Our starting design is a nanobody set against the N-terminal domain of a PadR-family transcription regulator from Bacillota, reaching it with all three CDR loops and a little framework. The structures and outcomes we will look at all come from computation, not from experiment.

The target sequence: MGKEDVLAGLLMELRRGTIVLSVLSQLDEPKYGYSLVTTLTEYGMPVETNTLYPLLRRLEGQGLLISEWNTEESKPRKYYCITPEGKEVYEKLKKQWHKTAASMEQLLEGKGEEGIK

The starting nanobody: QVQLQQSGGGLVQAGGSLRLSCAASGRTSSIEIMGWFRQAPGKEREFVGGILVKNNKPTYADSVRGRFTISRDDAKATVYLQMNSLKPEDTAVYYCATNRDGADFSNTDEALIWGQGTQVTVSS

Structure prediction before any mutation:
Amino acid sequence: MGKEDVLAGLLMELRRGTIVLSVLSQLDEPKYGYSLVTTLTEYGMPVETNTLYPLLRRLEGQGLLISEWNTEESKPRKYYCITPEGKEVYEKLKKQWHKTAASMEQLLEGKGEEGIK
Amino acid sequence: QVQLQQSGGGLVQAGGSLRLSCAASGRTSSIEIMGWFRQAPGKEREFVGGILVKNNKPTYADSVRGRFTISRDDAKATVYLQMNSLKPEDTAVYYCATNRDGADFSNTDEALIWGQGTQVTVSS
């Protein structure tokens, strides 16, 4: 396995841990699935539809999202929006993310001596 | 686990009519939307029309609005496309489609389940 293949796999692992938070962060306003893919890609957080749609379905089943079909546009679209329960979970996840990010920065800064030498 | 079987199609002169059918089998209780796409040679597959299972509310592409009608038979899990006033530019392979995992018709590839396709040819 080449170094580039190993790196690609490790980057996927790094990104996987944040996908729920990423999705919840964008659903204060209703969005359909493809617009989420586009938005997340623009933020540098690409996701495949075969990962995103099962996730949206699961989050709705858990009561964190609600969905509604809109048929007044050029194509029928299914819009998702965060619920009050989802907002509570999102805020807790966001708070934990800030703690994790701060801890990670300390770990990476503590390793700065390894990179210098 | 949902399978789509299409029927209908063929050759017709401009101004004529055709009716396409698409029957769903398998786990049909999970279907939220059924619809039709078409693909002309050398072009990308494009949305034609769809119908929500919940309320039978149809949506049509602008290019077919007023000429095509979608209807559904709940008991048979079957959707129909009635195509009237056909034009040579309607010539294409027509594909029935349904959603998977809460997807919609905004993107076409892996998020949808497709029928086998049927050729519609409209001669001038």
């Amino acid at each position: 396995m080449g170094k580039e293949d190993v790196l690609a796999g490790l980057l996927m692992e790094l990104r996987r841990g944040t996908i729920v938070l990423s999705v919840l962060s964008q659903l204060d306003e209703p969005k359909y699935g493809y617009s989420l893919v586009t938005t997340l890609t623009e933020y540098g957080m690409p996701v495949e539809t075969n990962t995103l749609y099962p996730l949206l379905r699961r989050l709705e089943g858990q009561g964190l999202l609600i969905s509604e079909w809109n048929t007044e546009e050029s194509k029928p679209r299914k819009y998702y929006c965060i619920t009050p329960e989802g907002k509570e979970v999102y805020e807790k996840l966001k708070k934990q993310w800030h703690k994790t990010a701060a801890s990670m920065e300390q770990l990476l800064e503590g390793k700065g001596e390894e990179g210098i030498k | 686990q949902v399978q789509l079987q299409q029927s209908g199609g063929g050759l017709v002169q401009a101004g004529g009519s055709l009716r396409l059918s698409c029957a769903a089998s398998g786990r049909t209780s999970s279907i939220e939307i059924m619809g039709w796409f078409r693909q002309a040679p050398g072009k990308e597959r494009e949305f034609v029309g769809g119908i929500l299972v919940k309320n039978n509310k149809p949506t049509y592409a602008d290019s077919v609005r007023g000429r095509f009608t979608i209807s559904r038979d709940d008991a048979k899990a079957t959707v129909y496309l009635q195509m009237n006033s056909l034009k040579p530019e309607d010539t294409a392979v027509y594909y029935c489609a349904t959603n998977r995992d809460g997807a919609d018709f905004s993107n076409t590839d892996e998020a949808l389940i497709w029928g086998q396709g049927t050729q519609v040819t409209v001669s001038s």

Numbering runs sequentially along each chain, without an antibody scheme. The binder's Glu32, in CDR1, lies against the target's Trp69 and forms a salt bridge with Lys78. The binder's Ile33, Phe47, Leu52, Lys57 and Thr59 cover Trp69 and the target loop from Thr71 to Pro76. CDR3 stretches across the target's helical residues Tyr34, Thr49, Tyr53 and Pro54 and its strand residues Arg77, Lys78 and Tyr80. We compare each variant with the best design so far, which I call the reference.

We begin in CDR3. Following G102A, the binder is predicted to hold the target less tightly. Gly102 makes a backbone hydrogen bond to the target's Tyr80, and alanine keeps it while adding contact with that residue. But the binder's Asp101 comes off the target's Pro54, Asp104 off Trp69, and Thr59 off Lys75. Even a methyl group here apparently nudges the loop out of place.

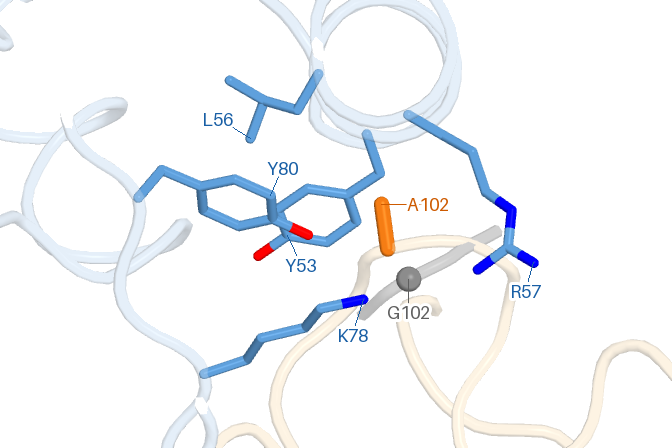
G102A near the target's Tyr53, Lys78 and Tyr80, with the old side chain in gray, the new one in orange and target residues in blue. Each close-up shows one of several predicted models, with close polar atoms joined by dashes; a bond that most other predictions lack is treated as absent in the text.

The pair K57L and S106R seems to hurt predicted binding. In CDR2, Lys57 lies against the target's Thr71 and forms a salt bridge with Glu72, whereas leucine only grazes Thr71. In CDR3, Ser106 touches the target's Tyr32 and hydrogen bonds to Arg77, whereas arginine rests on Tyr34. Other contacts shuffle, and the binder's Glu32 loses its hydrogen bond to Trp69. A positive charge may be unwelcome near Arg77, but we cannot separate the two mutations.

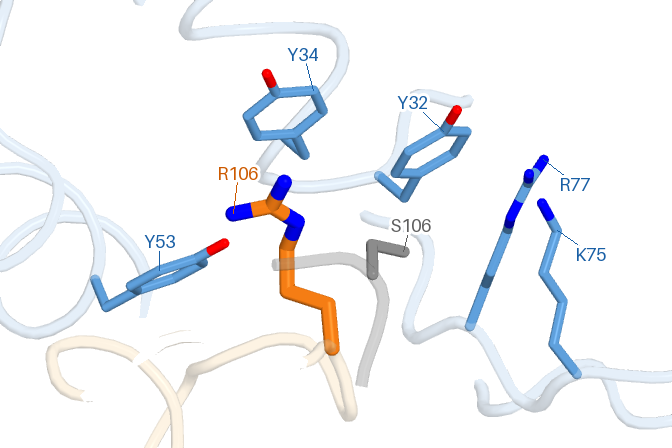
S106R with the target's Tyr32, Tyr34 and Arg77.

For N99D, computed binding improves relative to the reference. Asn99, in CDR3, merely brushes the target's Trp69. Aspartate is nearly the same shape but negatively charged, and it forms a salt bridge with the target's Arg57, the likely source of the gain. Meanwhile, the hydrogen bond to the target's Thr49 passes from the binder's Glu110 to Asp109. We carry N99D forward in the new reference.

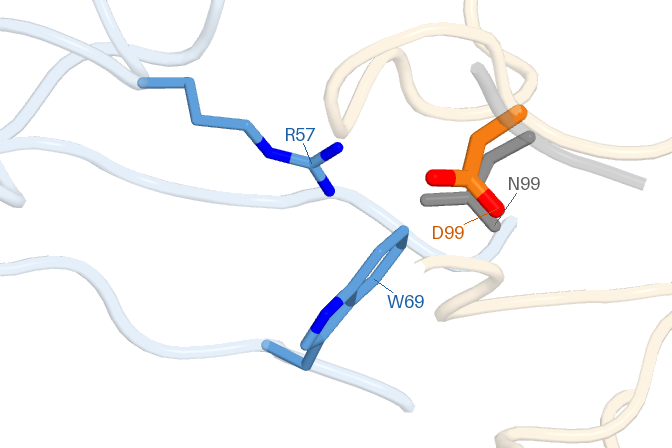
N99D with the target's Arg57 and Trp69.

With S30A and D109S, the binder is expected to bind about as tightly as the reference. Ser30, in CDR1, has a backbone hydrogen bond to the target's Arg57, and Asp109, in CDR3, has its bond to Thr49. Both replacements are left with only a faint touch, while the binder's Ser106 gains contact with the target's Arg77. The lost bonds appear to be dispensable, and the reference stays.

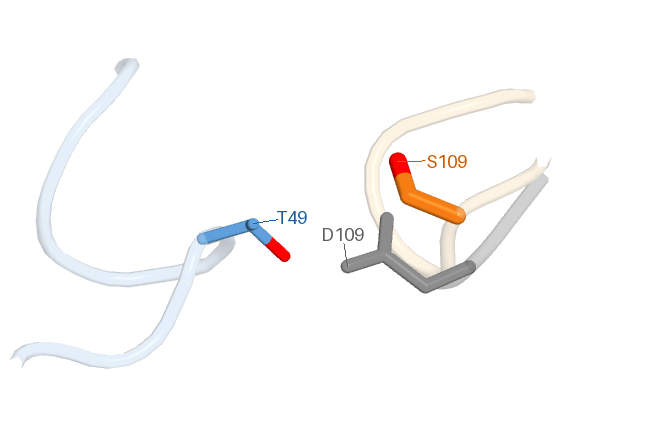
D109S beside the target's Thr49.

The D101S mutation seems to do great harm to predicted binding. In the reference, CDR3's Asp101 sits against the target's Tyr53 and Pro54 and forms a salt bridge with its Arg57. Serine, shorter and neutral, keeps only Pro54, and the binder's Asp104 also loses its hydrogen bond to the backbone of the target's Lys78. This mutation comes alone, so the position itself matters, probably through some mix of packing, charge and support for the loop.

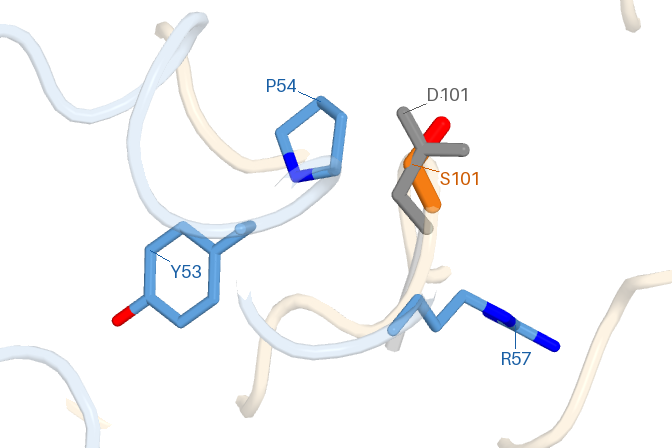
D101S with the target's Tyr53, Pro54 and Arg57.

For N107R with D109E, both in CDR3, modelled binding deteriorates sharply. Arginine lies against the target's Tyr34, as Asn107 does, while the longer glutamate loses Asp109's hold on Thr49 and finds no steady partner. Farther away, the binder's Glu32 and Asp99 both lose their salt bridges to the target's Arg57. That suggests a disturbance spreading well beyond the mutated sites.

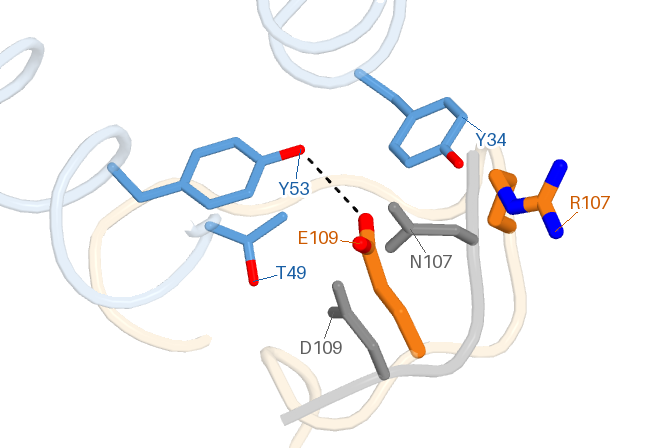
N107R and D109E with the target's Tyr34, Thr49 and Tyr53.

Following T59E and D104Y, the binder is predicted to bind far less tightly. The complex no longer settles into a reliable arrangement, so we can only consider what is removed. Thr59, in CDR2, rests on the target's Lys75 and Pro76. Asp104, in CDR3, fits against Trp69 and Arg77 and hydrogen bonds to the backbone of Lys78. A bulky ring could be hard to fit there, though the glutamate may also contribute.

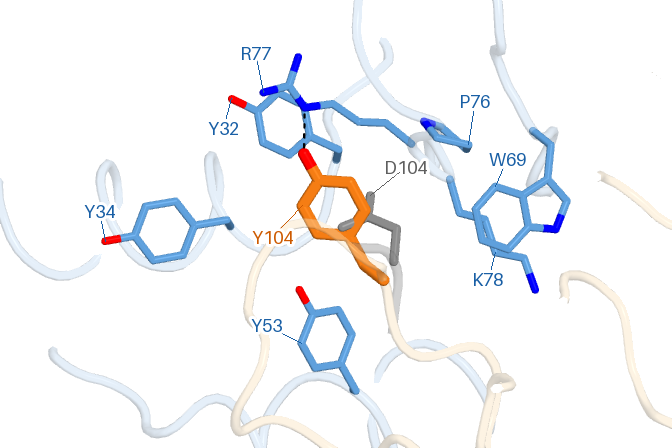
D104Y with the target's Trp69, Arg77 and Lys78.

The combination of N107D and D109E seems to weaken binding in the model. Aspartate keeps Asn107's contact with the target's Tyr34, and glutamate again lets go of Thr49. Since D109S gives up most of that contact with no evident cost, the contacts do not readily explain the decline. Notice, though, that in the same D109E background arginine at 107 fares worse than aspartate, perhaps because of its bulk or positive charge.

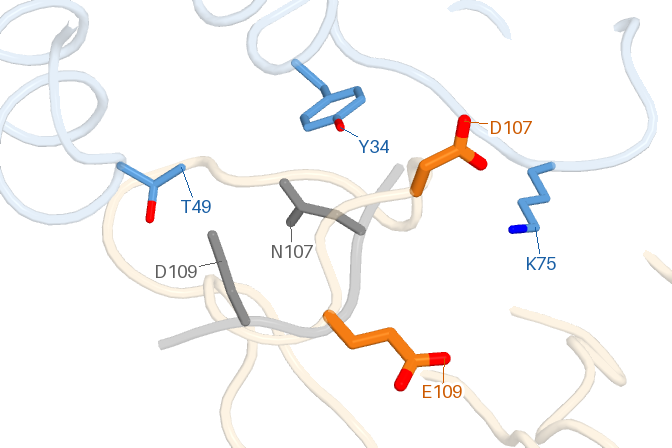
N107D and D109E with the target's Tyr34, Thr49 and Lys75.

For L52Y with G102P, predicted binding falls far below the reference, and no dependable binding geometry emerges. Leu52, in CDR2, nestles against the target's Trp69 and Thr71, where tyrosine would need more room. Proline restricts the backbone just where Gly102 bonds to the target's Tyr80. That would fit the result with alanine, but either mutation could be responsible.

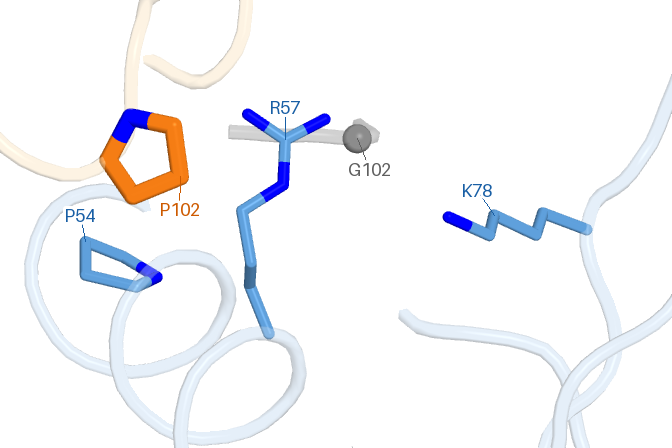
G102P, laid onto the earlier design's pose, with the target's Pro54, Arg57 and Lys78.

With K57R and S106T, the binder is predicted to bind more tightly. The binder's new Arg57 stays against the target's Thr71, though without lysine's hydrogen bond to it or the salt bridge to Glu72. Thr106 keeps serine's contact with the target's Tyr32 and restores the hydrogen bond to Arg77 seen at the start. The binder's Thr59 gains contact with the target's Ser74, and Thr108 with Tyr53, while Asp101 loses its salt bridge and Asp109 leaves Thr49.

Threonine's branched side chain may hold its hydroxyl in a better position, but we cannot credit either mutation alone. We do learn that a design can advance without the salt bridges from binder positions 57 and 101. Both mutations join N99D in the reference.

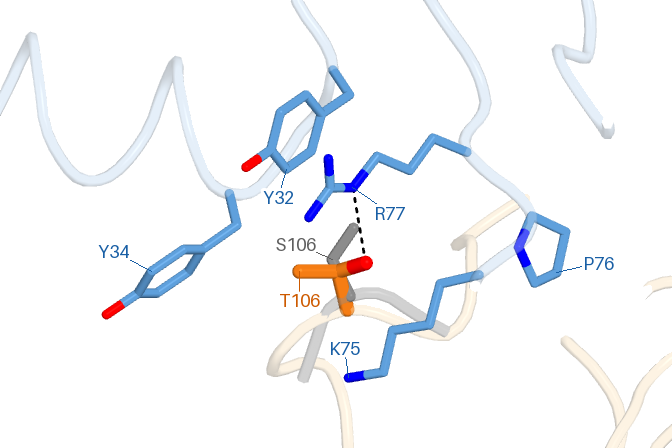
S106T with the target's Tyr32, Tyr34 and Arg77.

The pairing of D99E and D104V seems to hurt badly, leaving no trustworthy prediction of how the binder sits. Glutamate keeps Asp99's charge, but its extra length may spoil the salt bridge to the target's Arg57. Valine has no side-chain group to replace Asp104's hydrogen bond to the backbone of the target's Lys78, and it removes a negative charge beside Arg77.

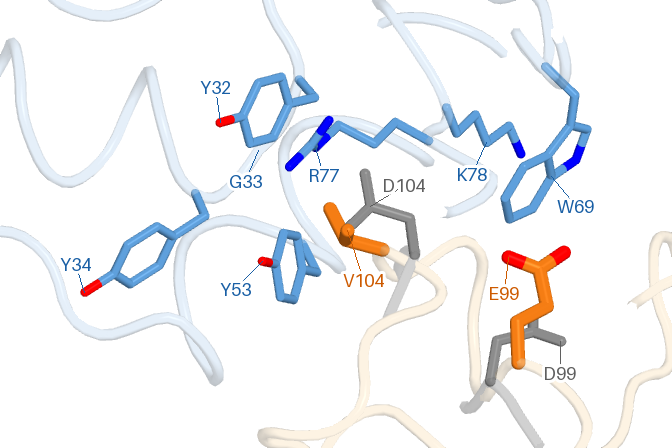
D104V and D99E with the target's Arg57, Trp69, Arg77 and Lys78.

For E32G with A103G, computed binding drops steeply, again without a well-defined complex. In the reference, the binder's Glu32 forms salt bridges with the target's Arg57 and Lys78, and both rests on and hydrogen bonds to Trp69. Ala103, in CDR3, sets its methyl against the target's Tyr53. Glycine removes these side chains and probably loosens both loops.

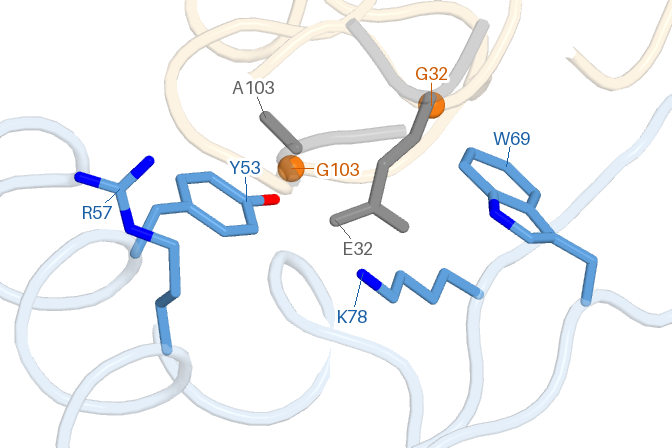
E32G and A103G with the target's Tyr53, Arg57, Trp69 and Lys78.

Following A103G and D104E, the binder is expected to bind much more weakly. Gly103 only skims the target's Tyr53, Trp69 and Lys78. Glu104 stays by Arg77 but gives up Trp69 and the Lys78 backbone, reaching instead to Tyr32 and hydrogen bonding to Tyr53 and the backbone of Tyr34. The binder's Phe105 and Thr106 gain contact with the target's Pro76 and Lys75, respectively, but CDR2 loses its hold on Thr71 through position 57, and on Ser74 and Lys75 through Thr59. Keeping the negative charge evidently does not guarantee the fit.

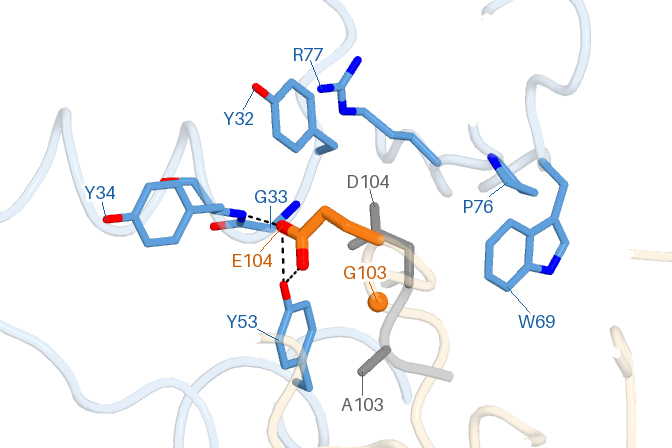
D104E and A103G with the target's Tyr32, Tyr34, Tyr53 and Arg77.

The G102R and N107K mutations seem to cost a great deal of predicted binding, and the binder's placement becomes uncertain. In the reference, Gly102 bonds to the target's Tyr80 and Asn107 lies on Tyr34. Both become long and positive, facing a surface that already carries the target's Arg57, Arg77 and Lys78. Crowding and repulsion are both plausible.

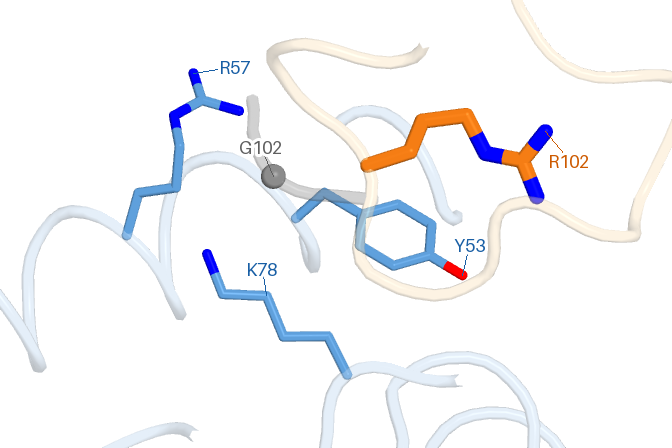
G102R with the target's Tyr53, Arg57 and Lys78.

For A103P with A111N, both in CDR3, modelled binding declines severely. Each alanine touches the target's Tyr53, and so does each replacement. Proline adds contact with Trp69 and Lys78, asparagine hydrogen bonds to Thr49, and the binder's Asp104 gains a bond to the backbone of Tyr34. However, the binder's Arg57 leaves the target's Thr71, and Thr59 shifts there from Ser74 and Lys75. The added contacts do not explain the decline, which may reflect a strained CDR3 or the displaced CDR2.

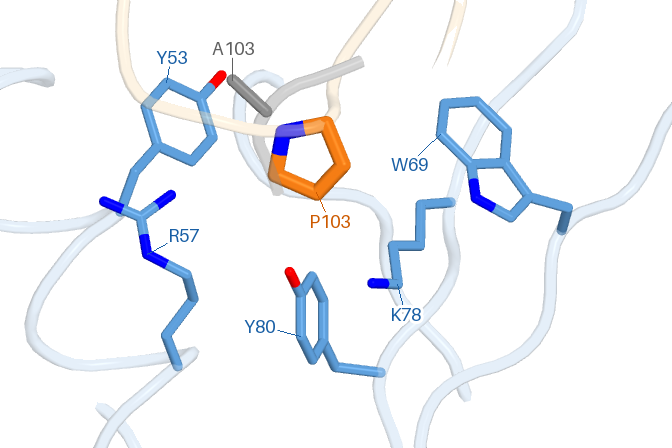
A103P with the target's Tyr53, Trp69 and Lys78.

The best design overall therefore carries K57R, N99D and S106T. It has a confidently modelled interface and is predicted to bind more tightly than the start.

Its sequence: QVQLQQSGGGLVQAGGSLRLSCAASGRTSSIEIMGWFRQAPGKEREFVGGILVKNNRPTYADSVRGRFTISRDDAKATVYLQMNSLKPEDTAVYYCATDRDGADFTNTDEALIWGQGTQVTVSS

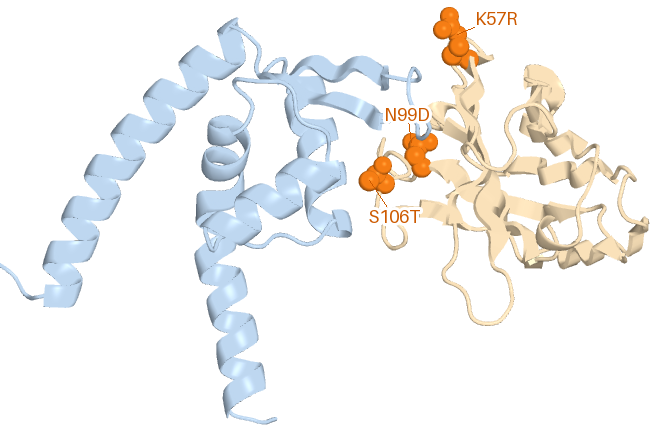
The whole final complex, with the target in pale blue, the binder in pale orange and the side chains that differ from the start as orange spheres.

So what does this target want? The predictions favor acidic side chains facing its basic patch: binder Glu32 between the target's Arg57 and Lys78, Asp99 paired with that same arginine, and Asp104 beside Arg77, bonding to the Lys78 backbone. They favor a compact CDR3, with Asp101 on the target's Tyr53 and Pro54, glycine at 102 by Tyr80, and alanine at 103 and 111 against Tyr53. The best design adds a small hydroxyl-bearing side chain at 106 for the target's Arg77 and keeps neutral Asn107 on Tyr34. Its hydrophobic Ile33, Phe47 and Leu52, together with Arg57 and Thr59, cover the target's Trp69 and the adjoining loop.

The evidence is cleanest at binder positions 99, 101 and 102, each mutated alone, while bonds to the target's Thr49 and Glu72 look optional. The predictions argue against putting positive charge, bulk or proline into the middle of CDR3, against lengthening its aspartates, and against adding contacts at the expense of the fit already there.